# Side-chain swaps in a minibinder against ribosome-binding factor A

The target is ribosome-binding factor A from an unclassified member of the Parcubacteria group.

Target sequence: MSNVPSYLSFEPTAQPSHRKERVAHAVKEALVTILQKESVLESAAMMTITKVVVSDDYQWADMWVSVYPFSHTDEVIEELQSQIMFLQKELNKKVPMRHTPKLRFHADTTSHDKEAASKKIAELIEGDESA

Starting binder sequence: DDEYEAVLAALYAEGAKYLERHRPKYLGLDIDPDEKGMRFRLSIDGDVEEFTAKDAIDGYRKVKRKLSQ

Backbone model:
Amino acid sequence: MSNVPSYLSFEPTAQPSHRKERVAHAVKEALVTILQKESVLESAAMMTITKVVVSDDYQWADMWVSVYPFSHTDEVIEELQSQIMFLQKELNKKVPMRHTPKLRFHADTTSHDKEAASKKIAELIEGDESA
Amino acid sequence: DDEYEAVLAALYAEGAKYLERHRPKYLGLDIDPDEKGMRFRLSIDGDVEEFTAKDAIDGYRKVKRKLSQ
């Protein structure tokens, strides 16, 4: 029985770029599940894993994390790093690869630059009660 | 792509209000486009809400409703 997630199994012979993308998706799915269940952060912040990039040799999975409020970004990244051994162990259980990529966390600051746009969207959705 | 970023930022503002009121240990939001629409996953202290929204605005409304409680 295959231990590879279903979306990794639909390519009979994965090209390197497609395989890396599928491994990245599997790592993201597993890590999101782990974070959701384990409640590993102490910071008063909201986080999103916005991007995962797996290196060519599959040694590394670079995780890009958007954090709000932005001022808490360093705290969240540090907390993730402080839990890295636990997260890696849980990841290895959920993604049974011969050599599961090692996690690295990076701050994604692009959503910080969209504050004005977020106010406009909230106003449009909620109607005219907000200026 | 711009719509995704703007909805995420708007939901972050709503999440900030929730954090001030409730002080959860974990608040996470993940939005992934897929063939059926946009998949939203909201996690609050291990309580997970997952659904596929028709578009970003529909997803925003549903998540905001959860965060407003």

Every structure and outcome here is computed, not measured.

## Y4W, Y26L and I57V

How does this mutant compare with the starting design?

Prediction: Binding is expected to weaken. Originally, binder Y26 rests against target L35, L41 and M47, binder I57 meets target I125, and binder Y4 only grazes the target. The mutant cannot be placed reliably, so its contacts offer no explanation and no single swap can be blamed. The starting design remains the running best.

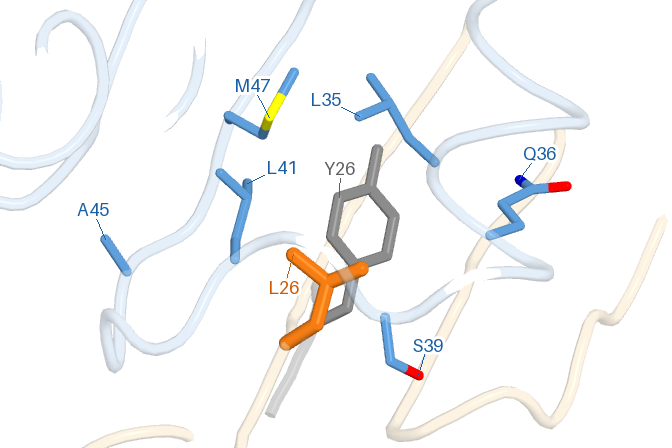
Y26L near target L35, Q36, L41 and M47, with the old side chain gray, the new one orange and target residues blue. In every panel, a dashed line is a polar contact in that particular model; the discussion ignores those that don't recur across predictions.

## L67V

What follows from shortening this leucine in the binder's second helix?

Prediction: Predicted affinity falls, and the swap is dropped. Binder L67 only brushes target M46, and the valine mutant has no dependable bound structure. So slight a contact does not explain the loss.

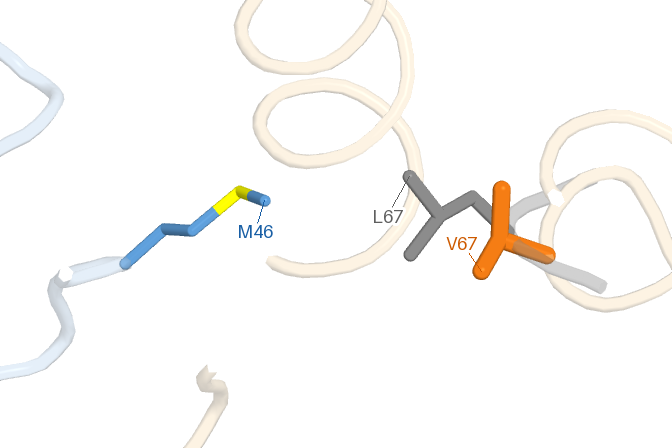
L67V beside target M46.

## L27I

Does moving a side-chain branch in the binder's first strand matter?

Prediction: This is a large predicted gain. Both residues lie against target M46 and form a backbone hydrogen bond with target M47, but isoleucine also pairs with the backbone of target A45. Nearby, binder K25 gains a backbone bond to target A44 and contact with target E42.

Isoleucine branches close to the backbone and favors extended strands, which plausibly helps the two chains pair over a longer stretch. L27I joins the running best.

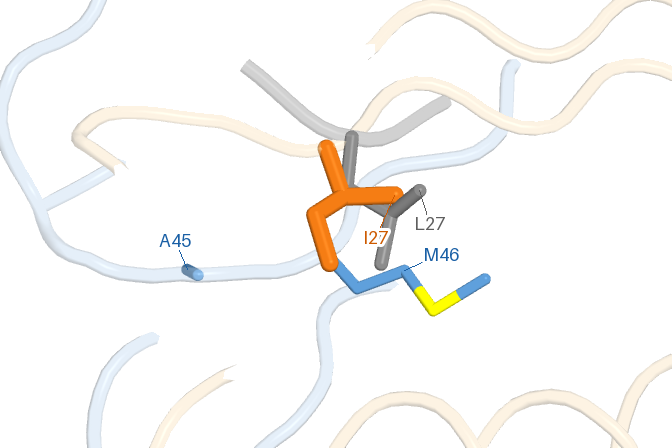
L27I alongside target A45 and M46.

## A6Y, L11W and G15D

How does the binder's first helix respond to two aromatics and an acid?

Prediction: The modelled interaction gets much weaker. Beforehand, binder A6 touches target K120, while binder L11 and G15 skim target M46. Added bulk, or a charge beside methionine, may be unwelcome, but the mutant's placement is too uncertain to tell. None of these swaps is kept.

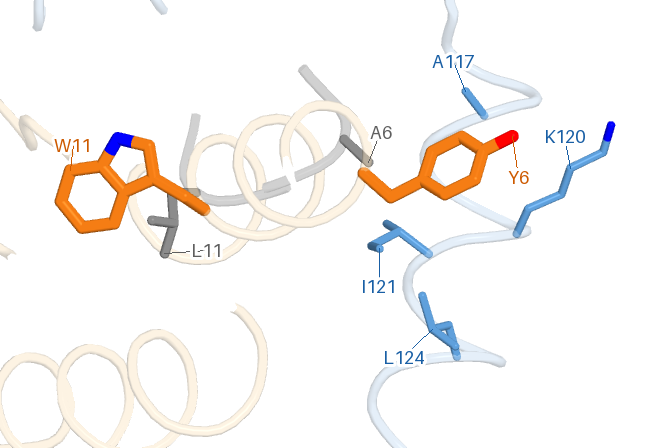
A6Y and L11W, with target A117, K120, I121 and L124.

## L11I, Y12Q and G28I

What happens when two helix swaps accompany a new side chain on the first strand?

Prediction: Together they are predicted to improve binding, and all are carried forward. Binder G28 hardly reaches target M47, whereas I28 nestles among target L35, Q36, L41 and M47. Binder I11 sits more firmly on target M46. Binder Q12 keeps a hydrogen bond to target S66 and contact with Y68, but gives up tyrosine's contacts with target M46 and T48.

Covering a largely hydrophobic patch with I28 is a plausible cause, though this mutant does not isolate it.

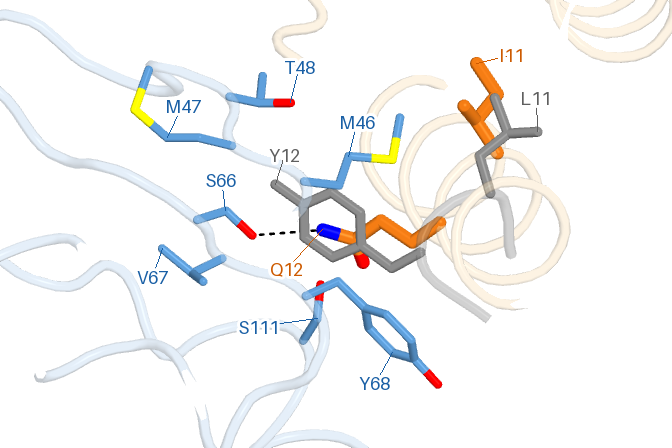
Y12Q and L11I facing target M46, T48, S66 and Y68.

## R23K

What does exchanging one positive loop residue for another do?

Prediction: Expected binding is about the same. Neither arginine nor lysine holds a lasting contact with the target from here, so there is probably little to gain or lose. The binder keeps R23.

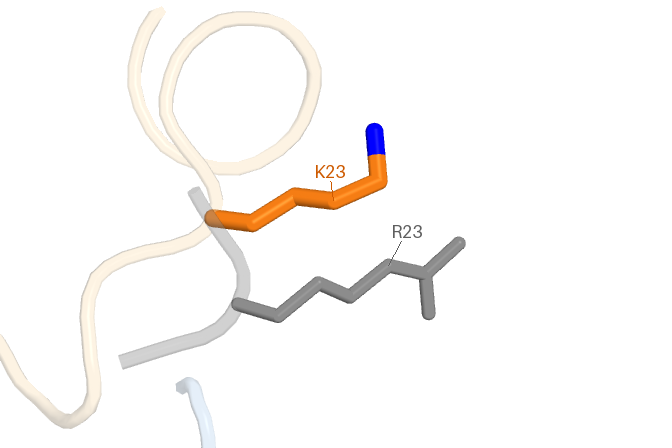
R23K, with no target residue near enough to draw.

## G15A

How does an added methyl group on the first helix fare?

Prediction: Modelled affinity holds steady. Alanine settles against target M46, which glycine scarcely reaches, and binder L19 picks up target Y68. The extra contact brings no clear advantage, and the running best retains G15.

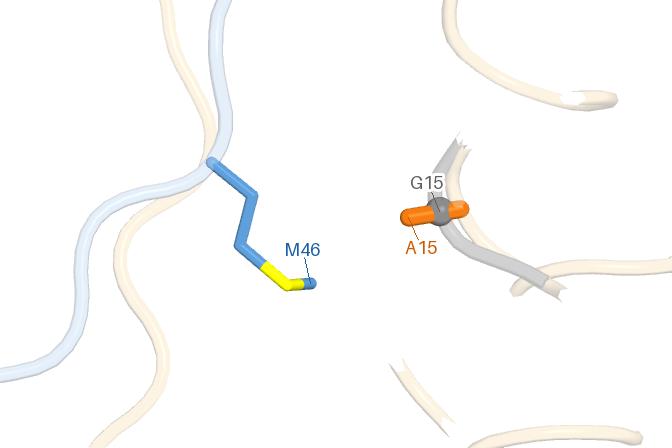
G15A near target M46, with the old binder overlaid on the new pose.

## Q12S

What is the effect of a shorter polar side chain at this helix position?

Prediction: The swap is predicted to impair binding. Serine still touches target Y68 but lacks glutamine's hydrogen bond to target S66, presumably because it is too short. Elsewhere, binder I28 loses its packing against target Q36, and binder R41 its hydrogen bond to target T33. Binder Q12 stays.

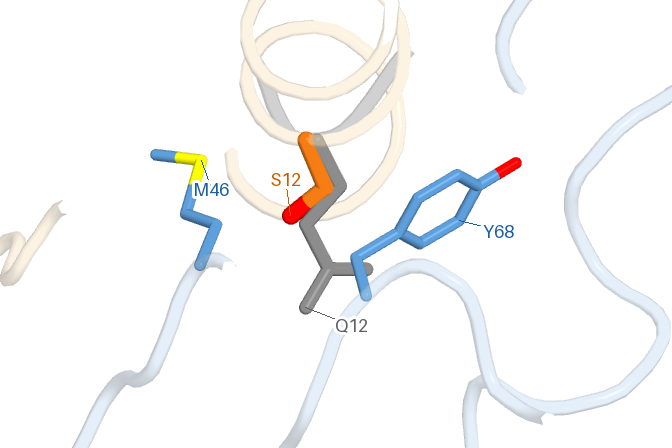
Q12S near target M46 and Y68, with the old binder overlaid on the new pose.

## A16G and Y26N

What comes of smaller residues in both the first helix and the first strand?

Prediction: This mutant is expected to be a stronger binder and becomes the running best. Binder Y26 lies against target S39 and L41 and hydrogen-bonds to the backbone of target Q36. Asparagine instead bonds to the backbone of target L41 while still touching that residue. Binder G16 retains little of alanine's contact with target Y68.

Binder I28 also gains a backbone hydrogen bond to target Q36, and binder K64 a salt bridge to target E126, although binder E14 now approaches that same negative charge. Compact asparagine may suit the target loop, but the two swaps cannot be separated.

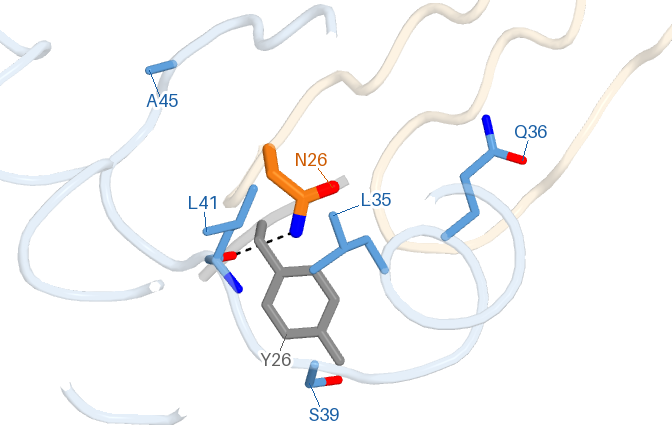
Y26N among target L35, Q36, S39, L41 and A45.

## A9T and A10S

Do hydroxyl groups at neighboring helix positions change anything?

Prediction: There is no clear shift in predicted binding. Binder T9 meets target S111 more loosely than alanine does, and binder S10 loses a faint contact with target S118. The salt bridge from binder D2 to target K114 also disappears, suggesting that these contacts contribute little. Both alanines are retained.

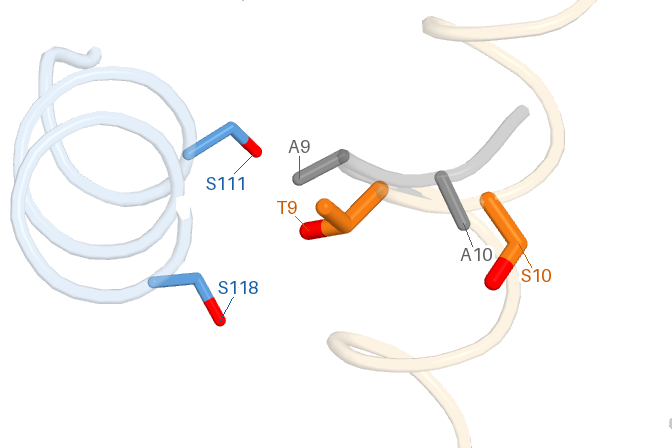
A9T and A10S opposite target S111 and S118.

## E14Y and I28L

How does a helix tyrosine combined with a strand leucine perform?

Prediction: Computed affinity falls sharply, so neither swap is adopted. Replacing binder E14 removes a like-charge pairing with target E126, which should in principle help. However, binder L28 keeps target L35, Q36 and M47 as neighbors while losing target L41 and the backbone hydrogen bond to Q36. Binder R41 also loses its hydrogen bonds to target T33 and Q36.

Leucine's different branching may fit this patch poorly, though a cost from tyrosine cannot be excluded.

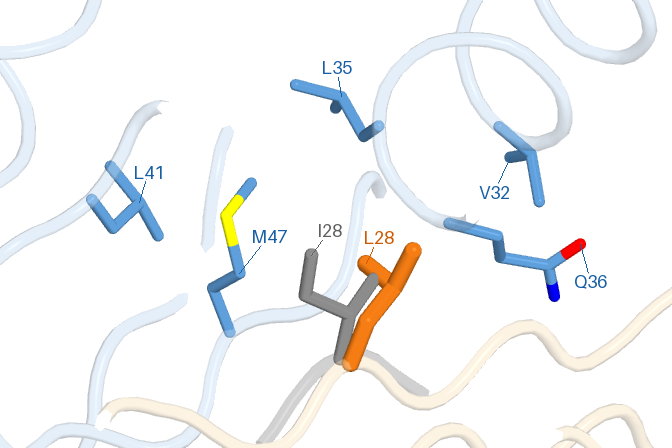
I28L amid target V32, L35, Q36, L41 and M47.

## L8N

What happens when an amide replaces this leucine in the first helix?

Prediction: The result is a predicted loss. Like leucine, asparagine rests on target T48, and it adds hydrogen bonds to target T48 and S66. Meanwhile, the backbone of binder L29 loses its bond to target T48. The new bonds may not repay that loss and the cost of stripping water from an amide. Binder L8 is kept.

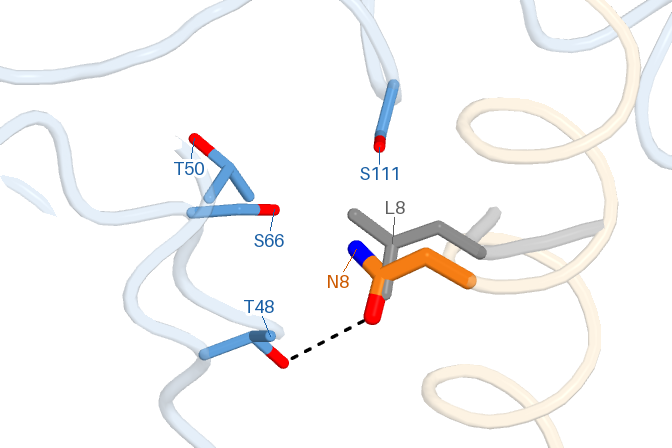
L8N near target T48, T50, S66 and S111.

## P24Y and N26R

What do larger residues do where the binder's loop enters its first strand?

Prediction: The modelled interaction gets weaker. Binder position 24 only skims target A44 with either residue. Binder R26 preserves asparagine's contacts with target L41 and also reaches target E42 and S43. However, binder K25 leaves target E42 and shifts its backbone bond from target A44 to A45, hinting at disturbed pairing between the chains. Both swaps are set aside.

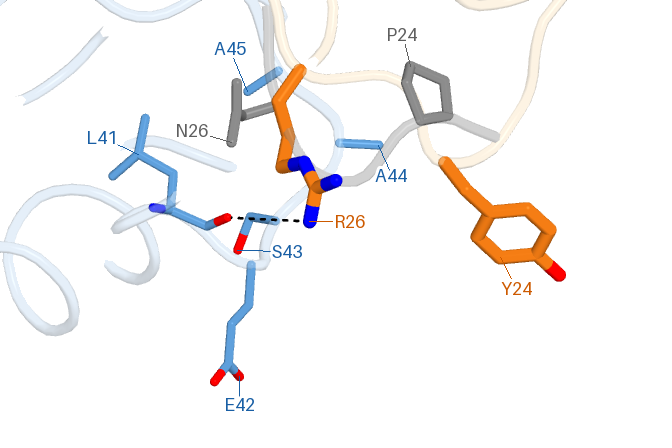
N26R and P24Y along target L41, E42, S43, A44 and A45.

## A6L, I57V and R61L

How do these aliphatic swaps across both helices compare with the running best?

Prediction: Predicted affinity is essentially level. Binder L6 extends beyond target A117 to K120 and I121, and binder V57 meets target L124 as well as I125. Binder L61 still touches target I125 but forfeits arginine's salt bridges to target D128 and E129. Added packing may offset lost charge pairing, or neither may matter much. The running best is unchanged.

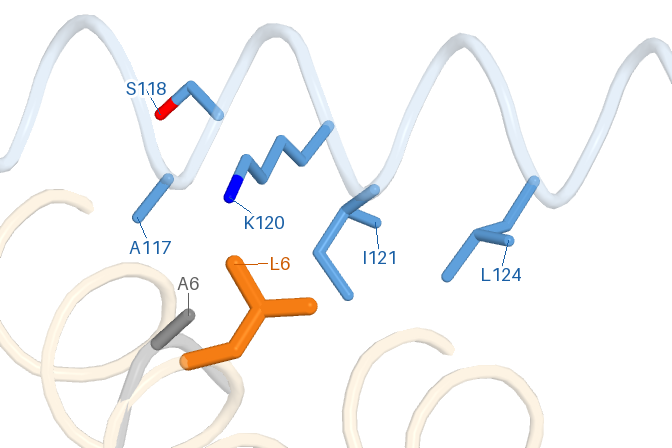
A6L against target A117, K120, I121 and L124.

## A9S

What does serine alone do at this position in the first helix?

Prediction: The swap is predicted to be roughly neutral and is not carried forward. Alanine touches target S111, while serine finds no stable partner. Together with the earlier threonine mutant, this suggests the contact is dispensable.

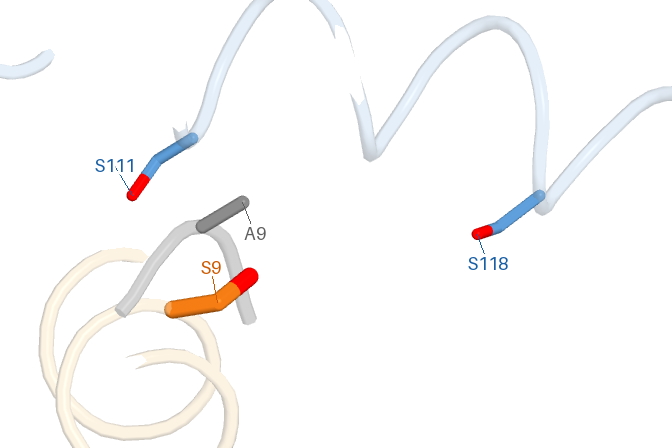
A9S with target S111 and S118.

## I28V

What results from trimming one carbon off this strand residue?

Prediction: A much weaker binder is expected. Valine keeps the backbone hydrogen bond to target Q36 and contact with target Q36 and M47, but no longer reaches target L35 or L41. Binder K25 and N26 also lose their hydrogen bonds to the target loop.

This lone swap shows how sensitive the position is. Isoleucine probably spans the hydrophobic patch and helps seat the neighboring residues, and it stays in the running best.

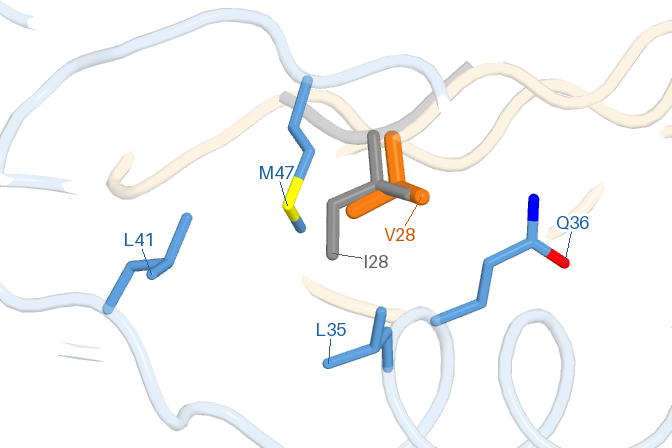
I28V among target L35, Q36, L41 and M47.

## Q12H, I27L and I28L

How does the binder fare with a helix histidine and two strand leucines?

Prediction: The combination brings a large predicted loss and is discarded. Binder H12 contacts target M46, S66 and Y68, hydrogen-bonding to target T48 instead of S66. Binder L27 loses backbone pairing with target A45, while binder L28 again loses target L41 and the bond to target Q36.

The strand changes fit the earlier preference for isoleucine at both positions, although each swap's share is unknown.

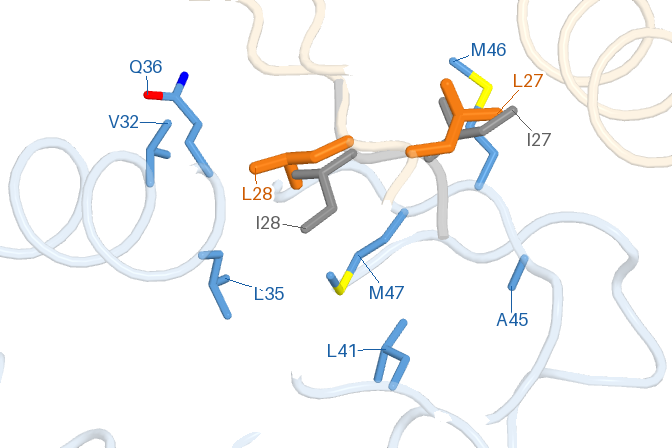
I28L and I27L beside target L35, Q36, L41, A45, M46 and M47.

## L8R and D32P

What is the effect of arginine in the first helix plus proline in the first strand?

Prediction: These swaps are predicted to impair binding severely, and neither is kept. Binder R8 retains leucine's contact with target T48, reaches target T50 and hydrogen-bonds to target S66 and S111. Binder D32 hydrogen-bonds to target H25, despite lying near negative target E29, whereas proline makes no persistent contact.

Proline may distort the strand, and arginine may be costly to bury. Either could contribute.

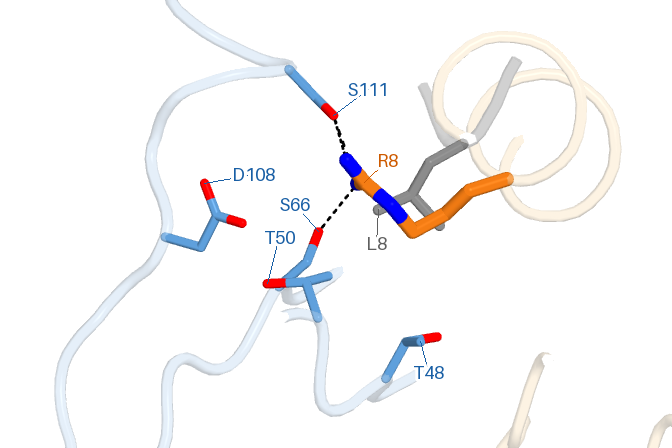
L8R near target T48, T50, S66, D108 and S111.

## I57P

What does proline do at this position in the second helix?

Prediction: The modelled interaction hardly changes. Isoleucine leans on target I125 and proline has no regular partner, suggesting that this contact adds little. The binder keeps I57.

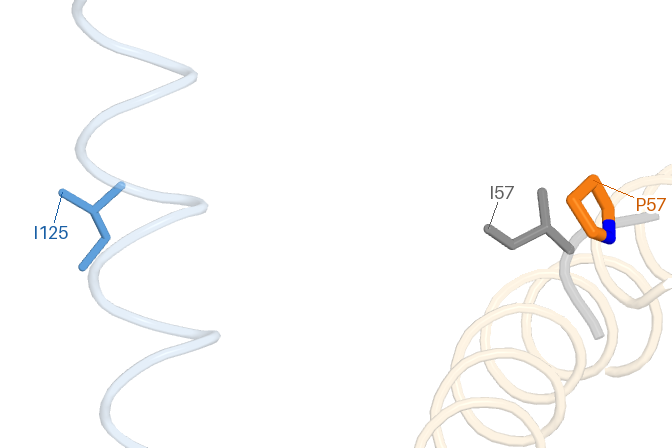
I57P beside target I125.

## The final design

The best design overall carries L11I, Y12Q, A16G, Y26N, L27I and G28I. It is predicted to bind far more strongly than the start, and its interface is modelled with confidence.

Final binder sequence: DDEYEAVLAAIQAEGGKYLERHRPKNIILDIDPDEKGMRFRLSIDGDVEEFTAKDAIDGYRKVKRKLSQ

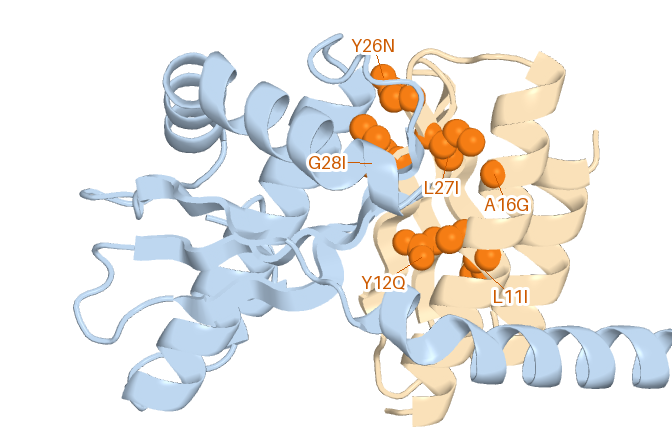
The final complex, with the target pale blue, the binder pale orange and side chains that differ from the start as orange spheres.

## What this target wants from a binder

Above all, the predictions favor a binder segment, K25 to L29, whose backbone pairs with target A44, A45 and M47. Isoleucine is preferred at binder position 27, where it extends that pairing, and at 28, where it spans target L35, Q36, L41 and M47. Single swaps support both choices. Asparagine at binder position 26 appears to suit the backbone of target L41, though it is never tested alone.

On the binder's first helix, the predictions favor leucine at 8 against target T48, and a polar side chain at 12 long enough to reach target S66, as glutamine does. Binder positions 9, 23 and 57 look tolerant of the swaps tried.

The predictions argue against valine at binder position 28, leucine at 27, serine at 12, asparagine at 8 and, for unclear reasons, valine at 67. Leucine at 28, arginine at 8 or 26, and proline at 32 are suspect, but appear only alongside other swaps. Extra contacts do not reliably raise predicted affinity, particularly when the binder's first strand and adjoining loop lose their existing hydrogen bonds to the target.